# Fitting an antibody to a HicB-like antitoxin

How do you grip a surface that is charged on one side and rich in proline on the other? Charged side chains need partners to pay for the water they lose, while proline offers a nonpolar ring and no backbone NH. Our target, a HicB-like antitoxin domain-containing protein from Lysobacter, poses both problems at one site.

The target sequence: MQYFAFVERDANRRYSITLPDFPGCVTEATSLSGITDAAQQAVSVHLARCVTPLGKPLRAEMLPPSFDTREGYWMLVDMAPVIETYPPGVGW

The starting antibody Fv: VH: QVQLVQSGAEVKKPGASVKVSCKASGFTFSSRKIHWVRQAPGQRLEWMGWIRRSDGDTIYDAKFQGRVTITRDTSASTAYMELSSLRSEDTAVYYCARDNIAIDGLDVWGQGTLVTVSS VL: DIVMTQSPDSLAVSLGERATINCKSSQSLSSNYPYGDYLAWYQQKPGQPPKLLIYWTSIRASGVPDRFSGSGSGTDFTLTISSLQAEDVAVYYCKQSYNGHTFGGGTKVEIK

Modelled complex:
């Protein structure tokens, strides 16, 4: 299951990662190769703290326009390792 | 950890200009815009504009277009707001605030700068 | 141009009682994003800068107590303080970010 992550890079090779499917979920990584793991860990923590219904992944047309591609870029992150612990049919 | 520290209070005469600074410090990666918001005594908060720190692009509210200039100095981690042709109605506390796109909100605010315009 | 209207202008509530603040926008703040509308709530205590309370209509910012809740959609929004505490004396502002940025007129909450 693939989810959009918005990635911003600063001059110090730090990456800010925001996951709009999980409102308020933001994390960081110190390398490109660390982005997927950081995003998965942040979502795991988010789901453990919230009794939030898990919905279907956002489609591109559902992404908030406030995520401006002049400030960063979109990538897809596989959340199967995190989501597979959710019972089937949990609400949305 | 993220702080926005503004320059001190100013007293100005009508027709003058004022330039308020906003210095950012701390480790954050969630926002690339600094907003300016003012509040006259007893009045509502009033959005003035923002600057994108990475490239200096700006947007101003129509009420201030032509009188406000927002700039930044990336080497000093500082944004500036300059308001020209001051009138007594410009007496207000001026705030800077950080945009956090993850939550679509202004999550860190400066302490405010009182600008008093009197003859 | 989006006009934001808050009611009431002021509200006196006994400690432990419910405070309800309404905010109306002149046009819908909804988008295709399903997790909330472009409406936030800010708290401003005397002599302090505003503090973000609620974003995306109903989501509490970090560190905000459970007694604060937001609701609504489209043009009609509500901030509720379920059990008013002494430290909740403040002015509360709604803000739209759908098109530009506009604050409501504010609602002053006091202890009765």
């Amino acid at each position: 299951m693939q989810y959009f992550a918005f990635v911003e890079r600063d001059a110090n090779r730090r990456y800010s990662i925001t996951l709009p499917d999980f409102p308020g979920c933001v994390t960081e990584a110190t390398s490109l190769s660390g982005i997927t793991d950081a995003a998965q860990q942040a979502v795991s923590v988010h789901l453990a703290r919230c009794v939030t219904p898990l919905g279907k992944p956002l489609r591109a047309e559902m992404l908030p326009p406030s995520f401006d591609t002049r400030e960063g870029y979109w990538m897809l992150v596989d959340m199967a390792p995190v989501i597979e612990t959710y019972p089937p049919g949990v609400g949305w | 950890q993220v702080q926005l520290v503004q320059s001190g209070a100013e007293v100005k005469k009508p027709g003058a200009s004022v330039k308020v600074s906003c210095k950012a410090s701390g480790f954050t990666f969630s926002s690339r815009k600094i907003h300016w918001v003012r509040q006259a005594p007893g009045q509502r908060l009033e959005w003035m504009g923002w600057i994108r720190r990475s490239d200096g692009d700006t947007i101003y509210d129509a009420k201030f277009q032509g009188r406000v200039t927002i700039t930044r100095d990336t080497s000093a981690s500082t944004a500036y707001m300059e308001l020209s042709s001051l009138r007594s109605e410009d007496t207000a506390v001026y705030y800077c605030a950080r945009d956090n796109i993850a939550i679509d909100g202004l999550d860190v605010w400066g302490q405010g700068t009182l600008v008093t315009v009197s003859s | 141009d989006i006009v934001m209207t808050q009611s009431p202008d002021s509200l006196a509530v006994s400690l432990g009682e419910r405070a309800t603040i309404n905010c109306k926008s002149s046009q819908s703040l909804s988008s295709n994003y399903p997790y909330g509308d472009y409406l936030a709530w800010y708290q401003q205590k005397p002599g302090q800068p505003p503090k973000l309370l609620i974003y995306w209509t109903s989501i509490r910012a970090s560190g905000v107590p459970d007694r604060f809740s937001g609701s609504g959609s489209g043009t009609d929004f509500t901030l509720t303080i379920s059990s008013l505490q002494a430290e909740d004396v403040a002015v509360y502002y709604c803000k739209q970010s759908y098109n530009g940025h506009t604050f409501g007129g504010g609602t002053k909450v006091e202890i009765k």

Numbering runs sequentially along each chain, and antibody residues are labelled VH or VL. Every structure and effect here comes from comparing computer predictions, and none is measured. Each mutant is made from the parent sequence, our best design so far, and replaces it only if predicted to bind better.

## VH F29S/S30G/D99F

We begin with VH F29 and S30 in CDR-H1 and D99 in CDR-H3, none of which steadily touches the target. Given these mutations, the mutant is expected to surpass the starting design in binding, and it becomes the parent sequence.

VH S29 now rests against target D10 and hydrogen-bonds to the backbone of target S16, while the VH G30 backbone also bonds to S16. Smaller residues may let the loop approach this strand, though VH F99, still without contacts, could contribute indirectly.

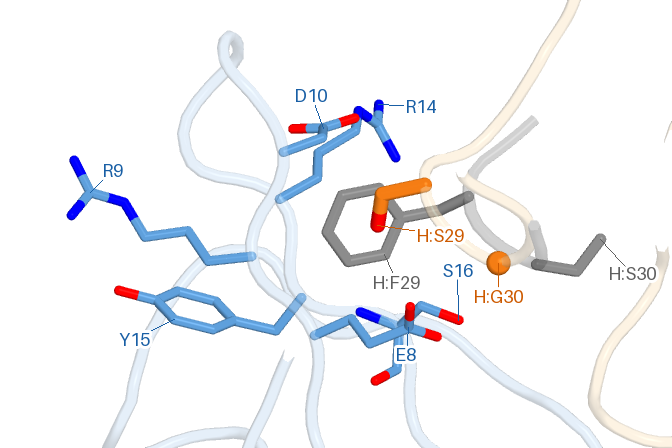
VH F29S/S30G near target D10 and S16, with old side chains in gray, new ones in orange and target residues in blue. In every panel, a dashed line is a polar contact in that particular model; the discussion ignores those that don't recur across predictions.

## VH R32D/R52Y and VL I59L

VH R32 forms a salt bridge with target E8, and VH R52, in CDR-H2, with target D68 and E71. VL I59, in CDR-L2, touches target P23. The predicted change in binding is a large decrease.

The pose shifts. VL L59 keeps its contact and VH Y52 hydrogen-bonds to target E8, but VH D32 only grazes target R70. Losing the salt bridges to this acidic patch is the likely cost.

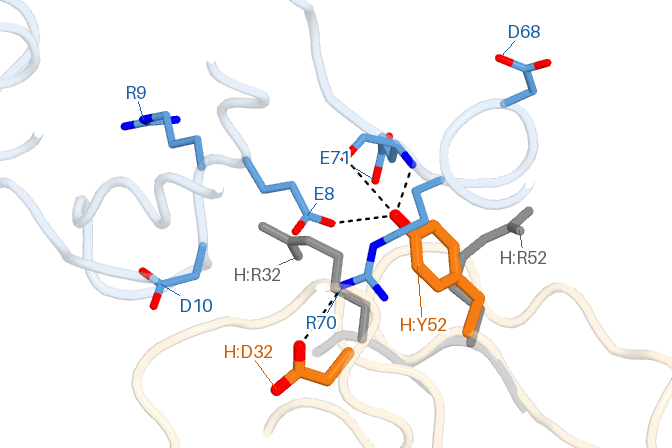
VH R32D/R52Y with target E8, D68, R70 and E71.

## VH G30T and VL Y33R/Y38A

Now look at CDR-L1. VL Y33 lies against target P20, L58 and P64 and hydrogen-bonds to the P20 backbone. VL Y38 touches target P65 and bonds to S66, and VH G30 bonds to target S16.

The model says these mutations greatly weaken the interface, and it finds no reliable pose. Arginine probably suits the nonpolar patch poorly, but either other mutation could share the blame.

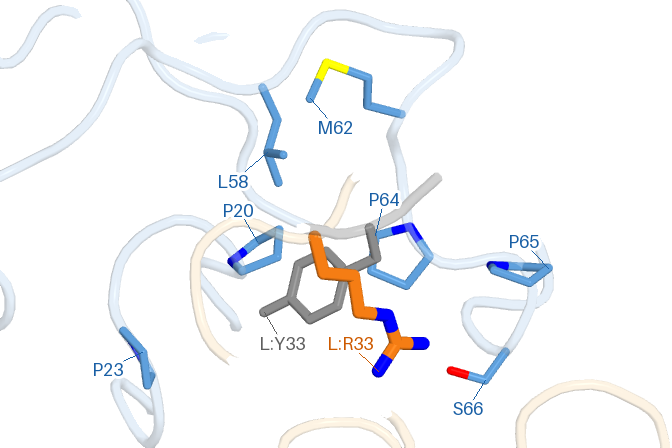
VL Y33R among target P20, L58 and P64.

## VL Y35I/W56Y/I59E

VL Y35 hydrogen-bonds to the backbone of target D21 and touches P23. VL W56 covers target P64, and VL I59 meets target P23. One would expect this mutant to bind far more weakly than the parent sequence.

Its placement is uncertain, so we can only reason from chemistry: isoleucine cannot supply the tyrosine's hydrogen bond, and glutamate brings charge to a proline ring.

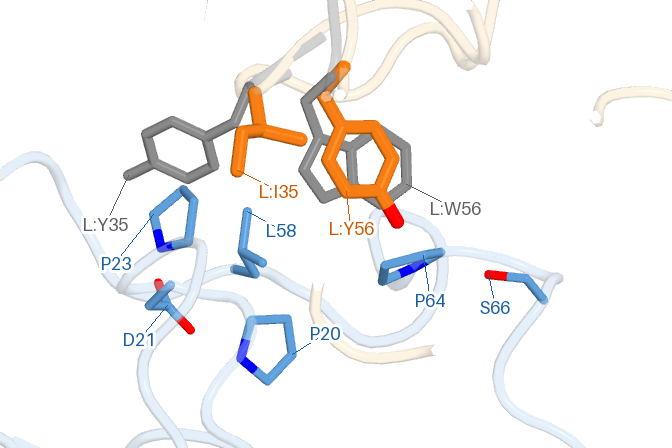
VL Y35I/W56Y overlaid on the parent pose, near target D21, P23 and P64.

## VH S29H/D104G and VL Y55V

VH S29 contacts target D10 and S16. VH D104 brushes target S66, and the framework residue VL Y55 brushes target P23 and G24. With these mutations, predicted binding falls far short of the parent sequence.

VH H29 moves to target E28, while VH G104 and VL V55 touch nothing steadily. VH A102 gains target V26, but VL S31 loses target P65. Several small losses may be adding up.

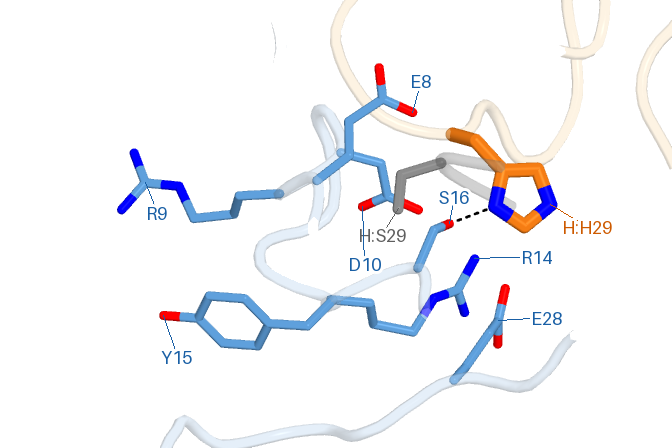
VH S29H with target D10, S16 and E28.

## VH R52K and VL Y33L

Here VH R52, partner of target D68 and E71, keeps its charge, and VL Y33, on target P20, L58 and P64, stays hydrophobic. Computed binding shows a large decrease.

No dependable pose emerges. Chemical class alone seems insufficient: lysine lacks arginine's broad hydrogen-bonding group, and leucine lacks tyrosine's ring and hydroxyl. We cannot tell which matters more.

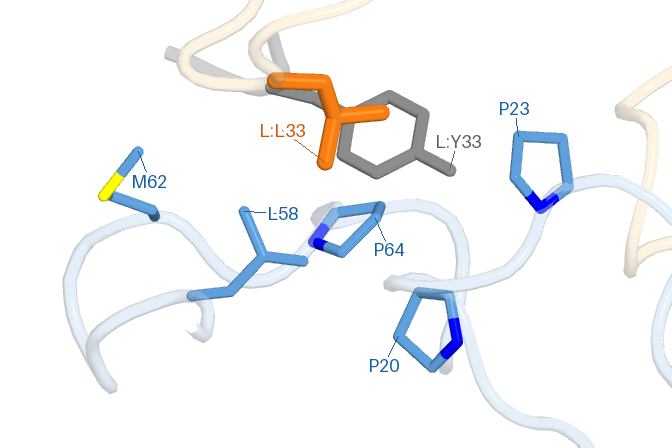
VL Y33L beside target P20, L58 and P64.

## VH K33R/R52N and VL N32Y

VH K33 lightly touches target E71, beside the salt bridges of VH R52. VL N32 hydrogen-bonds to the backbone of target E61. The model predicts a much weaker interface.

VH R33 takes over the bridges to target D68 and E71, and VH N52 bonds to E71. But the pose moves, VL Y32 loses the backbone bond, and contacts with target P65 and S66 are lost. Relocating the charge apparently cannot make up for all this.

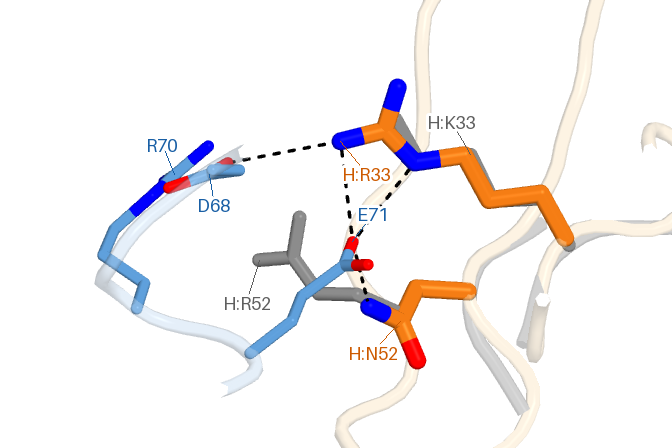
VH K33R/R52N with target D68, R70 and E71.

## VH K33G and VL Y35W

VH K33 again has only its glancing contact with target E71, while VL Y35 engages target D21 and P23. We would expect this mutant to bind far less tightly.

The model cannot place it with confidence. Tryptophan may be too bulky, or miss the backbone bond, and glycine removes a positive charge near the acidic patch.

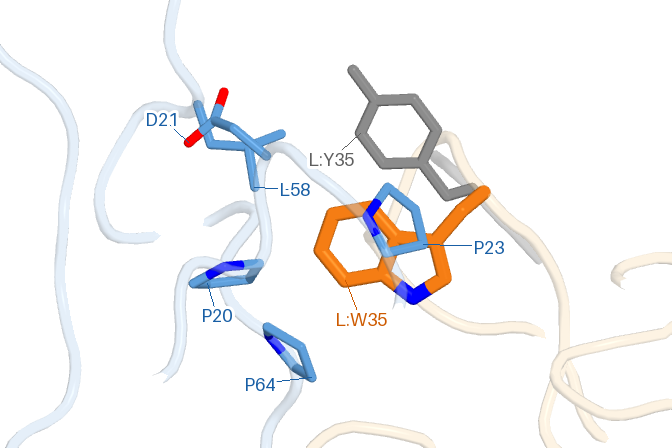
VL Y35W overlaid on the parent pose, near target D21 and P23.

## VH R32Y/D104Q and VL W56L

VH R32 pairs with target E8, VH D104 skims target S66, and VL W56 lies on target P64. Given these mutations, binding is expected to fall well below that of the parent sequence.

VH Q104 gains a hydrogen bond to target S66, but VH Y32 loses touch with the target and VL L56 leaves target P64. Light-chain contacts with target P65 and S66 also go. The new bond probably cannot repay a salt bridge and a broad aromatic contact.

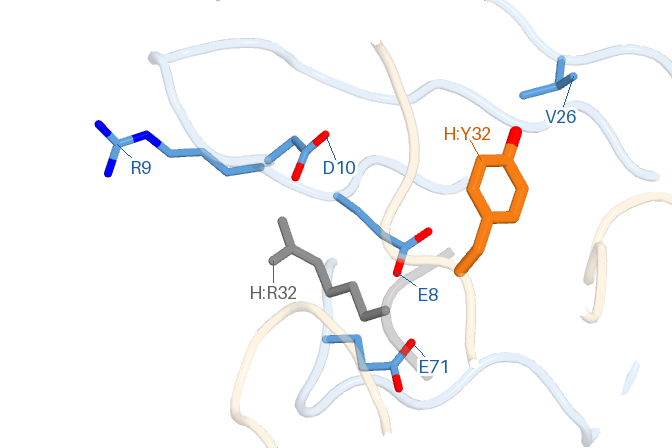
VH R32Y with target E8, R9 and E71.

## VH I103V and VL G100K

VH I103, in CDR-H3, just reaches target G24, and VL G100, in CDR-L3, has no steady contact. The predicted change in binding is an increase, so this becomes the parent sequence.

The mutated residues gain no contacts, but watch the neighbor: VH A102 forms a backbone-to-backbone hydrogen bond with target G24 and settles against V26. The smaller valine may let the loop sit closer, though we cannot exclude a role for VL K100.

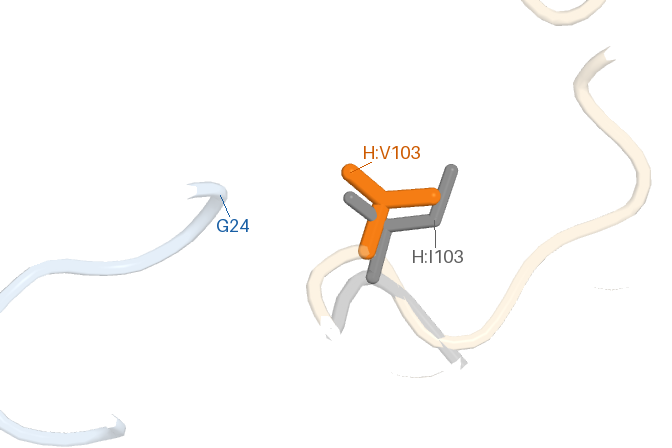
VH I103V beside target G24.

## VL N32T/Y33F/I59N

VL N32 and Y33 hydrogen-bond to the backbone of target E61 and P20, respectively, and VL I59 touches target P23. According to the model, these mutations severely weaken the interface.

No trustworthy pose remains. Phenylalanine keeps the ring, so the hydroxyl may matter, but the shorter threonine and the polar asparagine are suspects too.

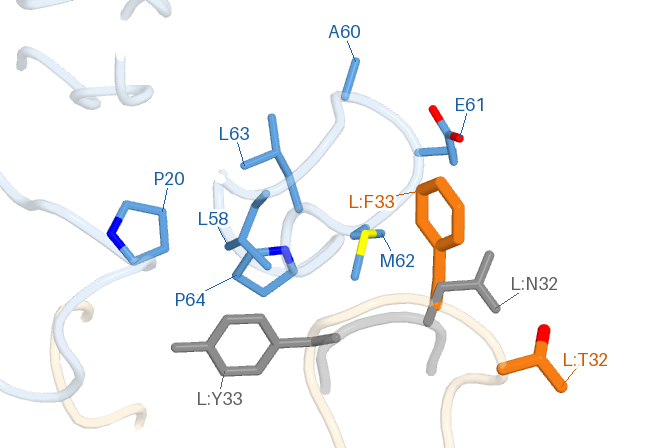
VL N32T/Y33F overlaid on the parent pose, near target P20, L58, E61 and P64.

## VH D104E/G105A

VH D104 makes only slight contact with target S66, and VH G105 has no steady contact. One would expect this mutant to bind about as tightly as the parent sequence, which we keep.

The longer VH E104 hydrogen-bonds to target S66, and VH I101 now touches S66 too, while VH A105 stays clear. VL Y38 loses target P65, so gains and losses may cancel.

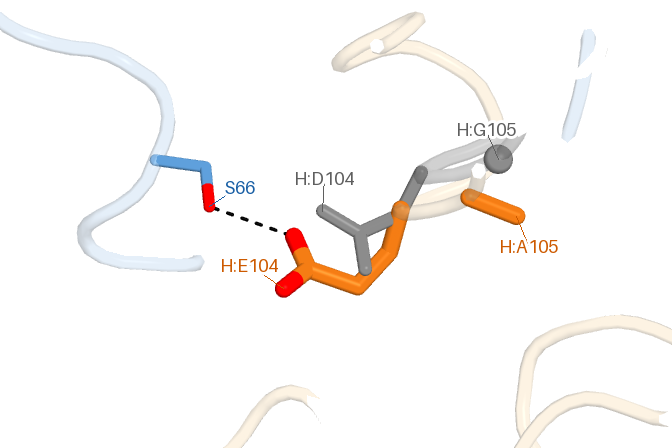
VH D104E/G105A beside target S66.

## VL Y33D/Y38F/W56R

These aromatics line the proline-rich surface: VL Y33 at target P20, L58 and P64, VL Y38 at target P65 and S66, and VL W56 at target P64. The mutant is expected to fall far short of the parent sequence in binding.

Its pose is unresolved. Charges in place of rings plausibly spoil the nonpolar fit, and VL F38 has no hydroxyl to offer.

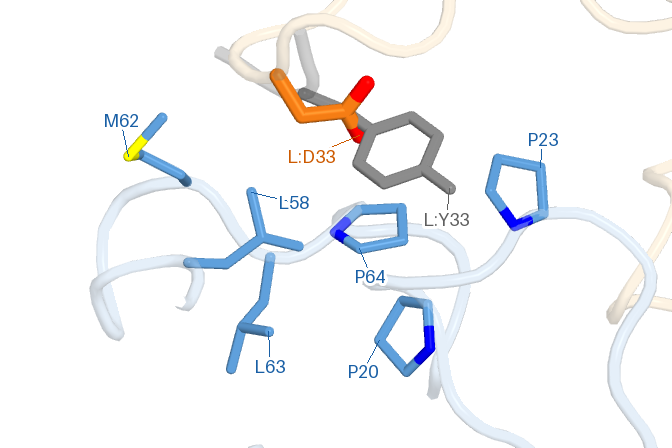
VL Y33D overlaid on the parent pose, near target P20, L58 and P64.

## VL N32M/Y55V

VL N32 bonds to the backbone of target E61, and VL Y55 now lies against target G24. The computed effect on binding is a decrease.

VL M32 touches target E61 and M62 without the hydrogen bond. VL V55 loses contact, and VH A102 loses its hold on target G24. Perhaps the framework tyrosine supports CDR-H3, though the lost bond to E61 could also explain the result.

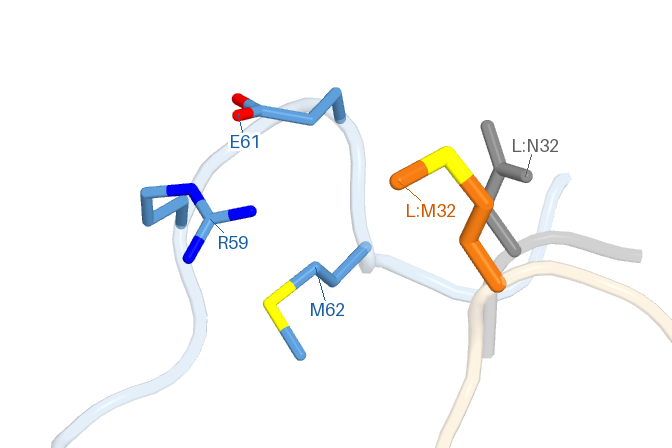
VL N32M with target E61 and M62.

## VH R52Y and VL Y33N/Y35H

In this parent sequence, VH R52 forms a salt bridge with target E71, while VL Y33 and Y35 bond to the backbone of target P20 and D21. The model says the interface becomes much weaker.

It settles on no convincing arrangement. Asparagine and histidine can hydrogen-bond but probably lack tyrosine's reach, and the VH mutation removes a charge as well.

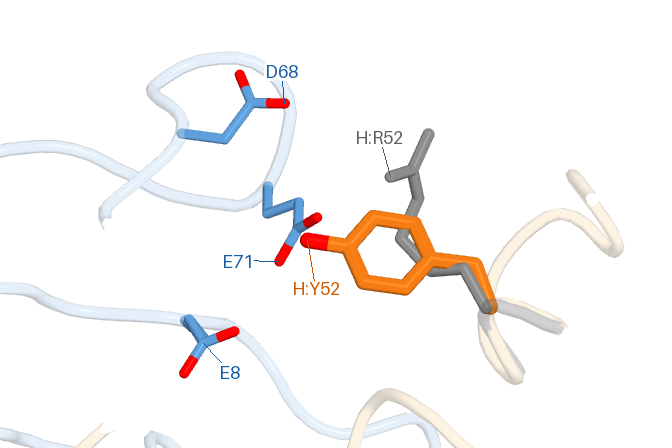
VH R52Y overlaid on the parent pose, near target E8, D68 and E71.

## VH I101V/V103I

VH I101 rests on target F67, and VH V103 grazes target G24. We would expect this swap to bind more weakly than the parent sequence.

VH V101 keeps its contact. With isoleucine back at 103, VH A102 trades target G24 for T18, and VL Y35 loses its bond to target D21. This supports the idea that valine at 103 helps seat the loop, although the mutation at 101 is a confounder.

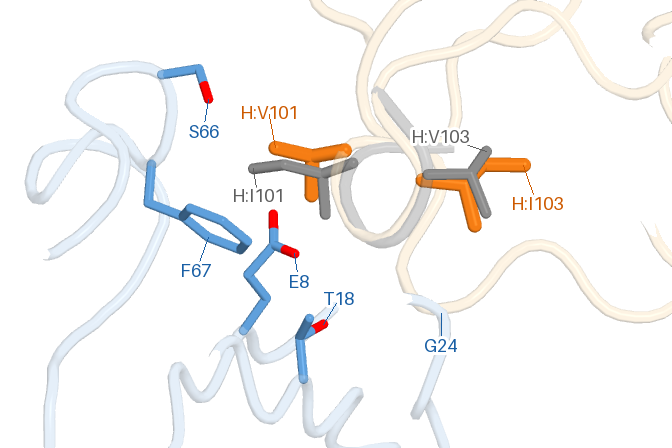
VH I101V/V103I with target T18, G24 and F67.

## VH F27E/G30R and VL Y33L

VH F27 brushes target D10 and R14, and VH G30 brushes target E8, S16 and V26. VL Y33 sits on target P20, L58 and P64. Given these mutations, expected binding lies far below that of the parent sequence.

As with the earlier VL Y33L mutant, the model offers no firm pose. That points toward the tyrosine, though arginine could also crowd CDR-H1.

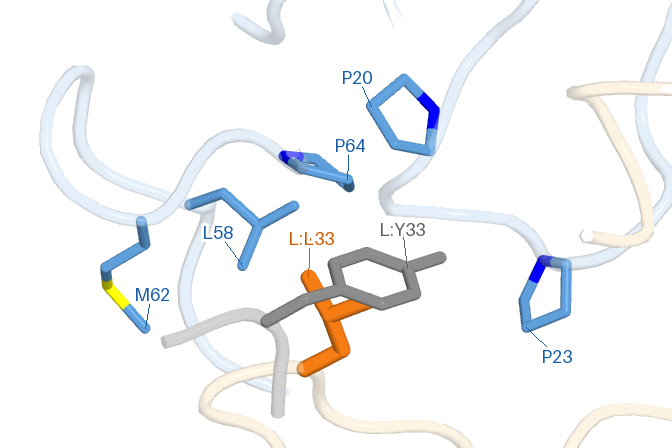
VL Y33L against target P20, L58 and P64.

## VH S54R/D104E and VL S31G

VH S54, in CDR-H2, has no steady contact, VH D104 skims target S66, and VL S31 touches target P65. Predicted binding increases, and we carry all three mutations forward.

VH R54 hydrogen-bonds to the backbone of target R70, VH E104 bonds to target S66, and VL G31 gives up its contact. Elsewhere, VH R32 engages target E8 and S16 and VH F99 reaches target S66, while VH R52 loses its bridge to target E71. Since D104E with G105A was neutral, the new arginine is a plausible contributor, but no mutant isolates it.

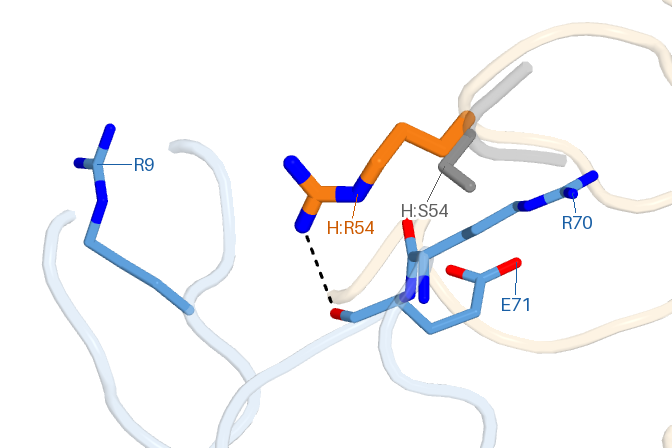
VH S54R with the old binder overlaid on the new pose, near target R9, R70 and E71.

## What this target wants

Our best design carries VH F29S/S30G/S54R/D99F/I103V/D104E and VL S31G/G100K. It is predicted to bind far better than the start, with a confidently modelled interface.

Its sequence: VH: QVQLVQSGAEVKKPGASVKVSCKASGFTSGSRKIHWVRQAPGQRLEWMGWIRRRDGDTIYDAKFQGRVTITRDTSASTAYMELSSLRSEDTAVYYCARFNIAVEGLDVWGQGTLVTVSS VL: DIVMTQSPDSLAVSLGERATINCKSSQSLSGNYPYGDYLAWYQQKPGQPPKLLIYWTSIRASGVPDRFSGSGSGTDFTLTISSLQAEDVAVYYCKQSYNKHTFGGGTKVEIK

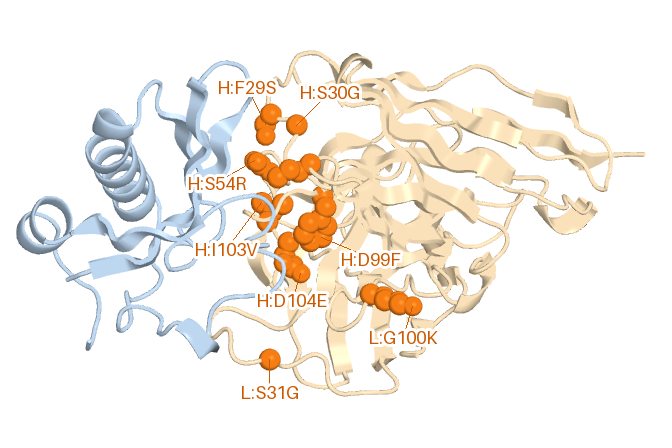
The final complex, with the target in pale blue, the binder in pale orange and side chains that differ from the start as orange spheres.

On the proline-rich side, the predictions favor tyrosines at VL 33 and 35, which combine nonpolar contact with hydrogen bonds to the target backbone at P20 and D21. Every mutant that changes either loses a reliable pose, though always with other mutations present. Around them, the predictions favor keeping VL N32 for the backbone of target E61, and VL P34, Y38, W56 and I59 against the target's prolines, L58 and M62.

On the charged side, they favor positive side chains: VH R32 for target E8, VH K33 and R52 for target D68, and VH R54 reaching the backbone of target R70. Between the two sides, VH I101 supplies a hydrophobic contact with target F6, T18 and F67, while small residues at VH 102 and 103 appear to let the backbone meet target G24.

The predictions argue against putting charge on the proline patch, removing the arginines facing the acidic one, or assuming that a similar side chain will serve. The predicted gains come from mutating positions with little or no contact, or lightly engaged ones at the rim, while the main contacts are left in place.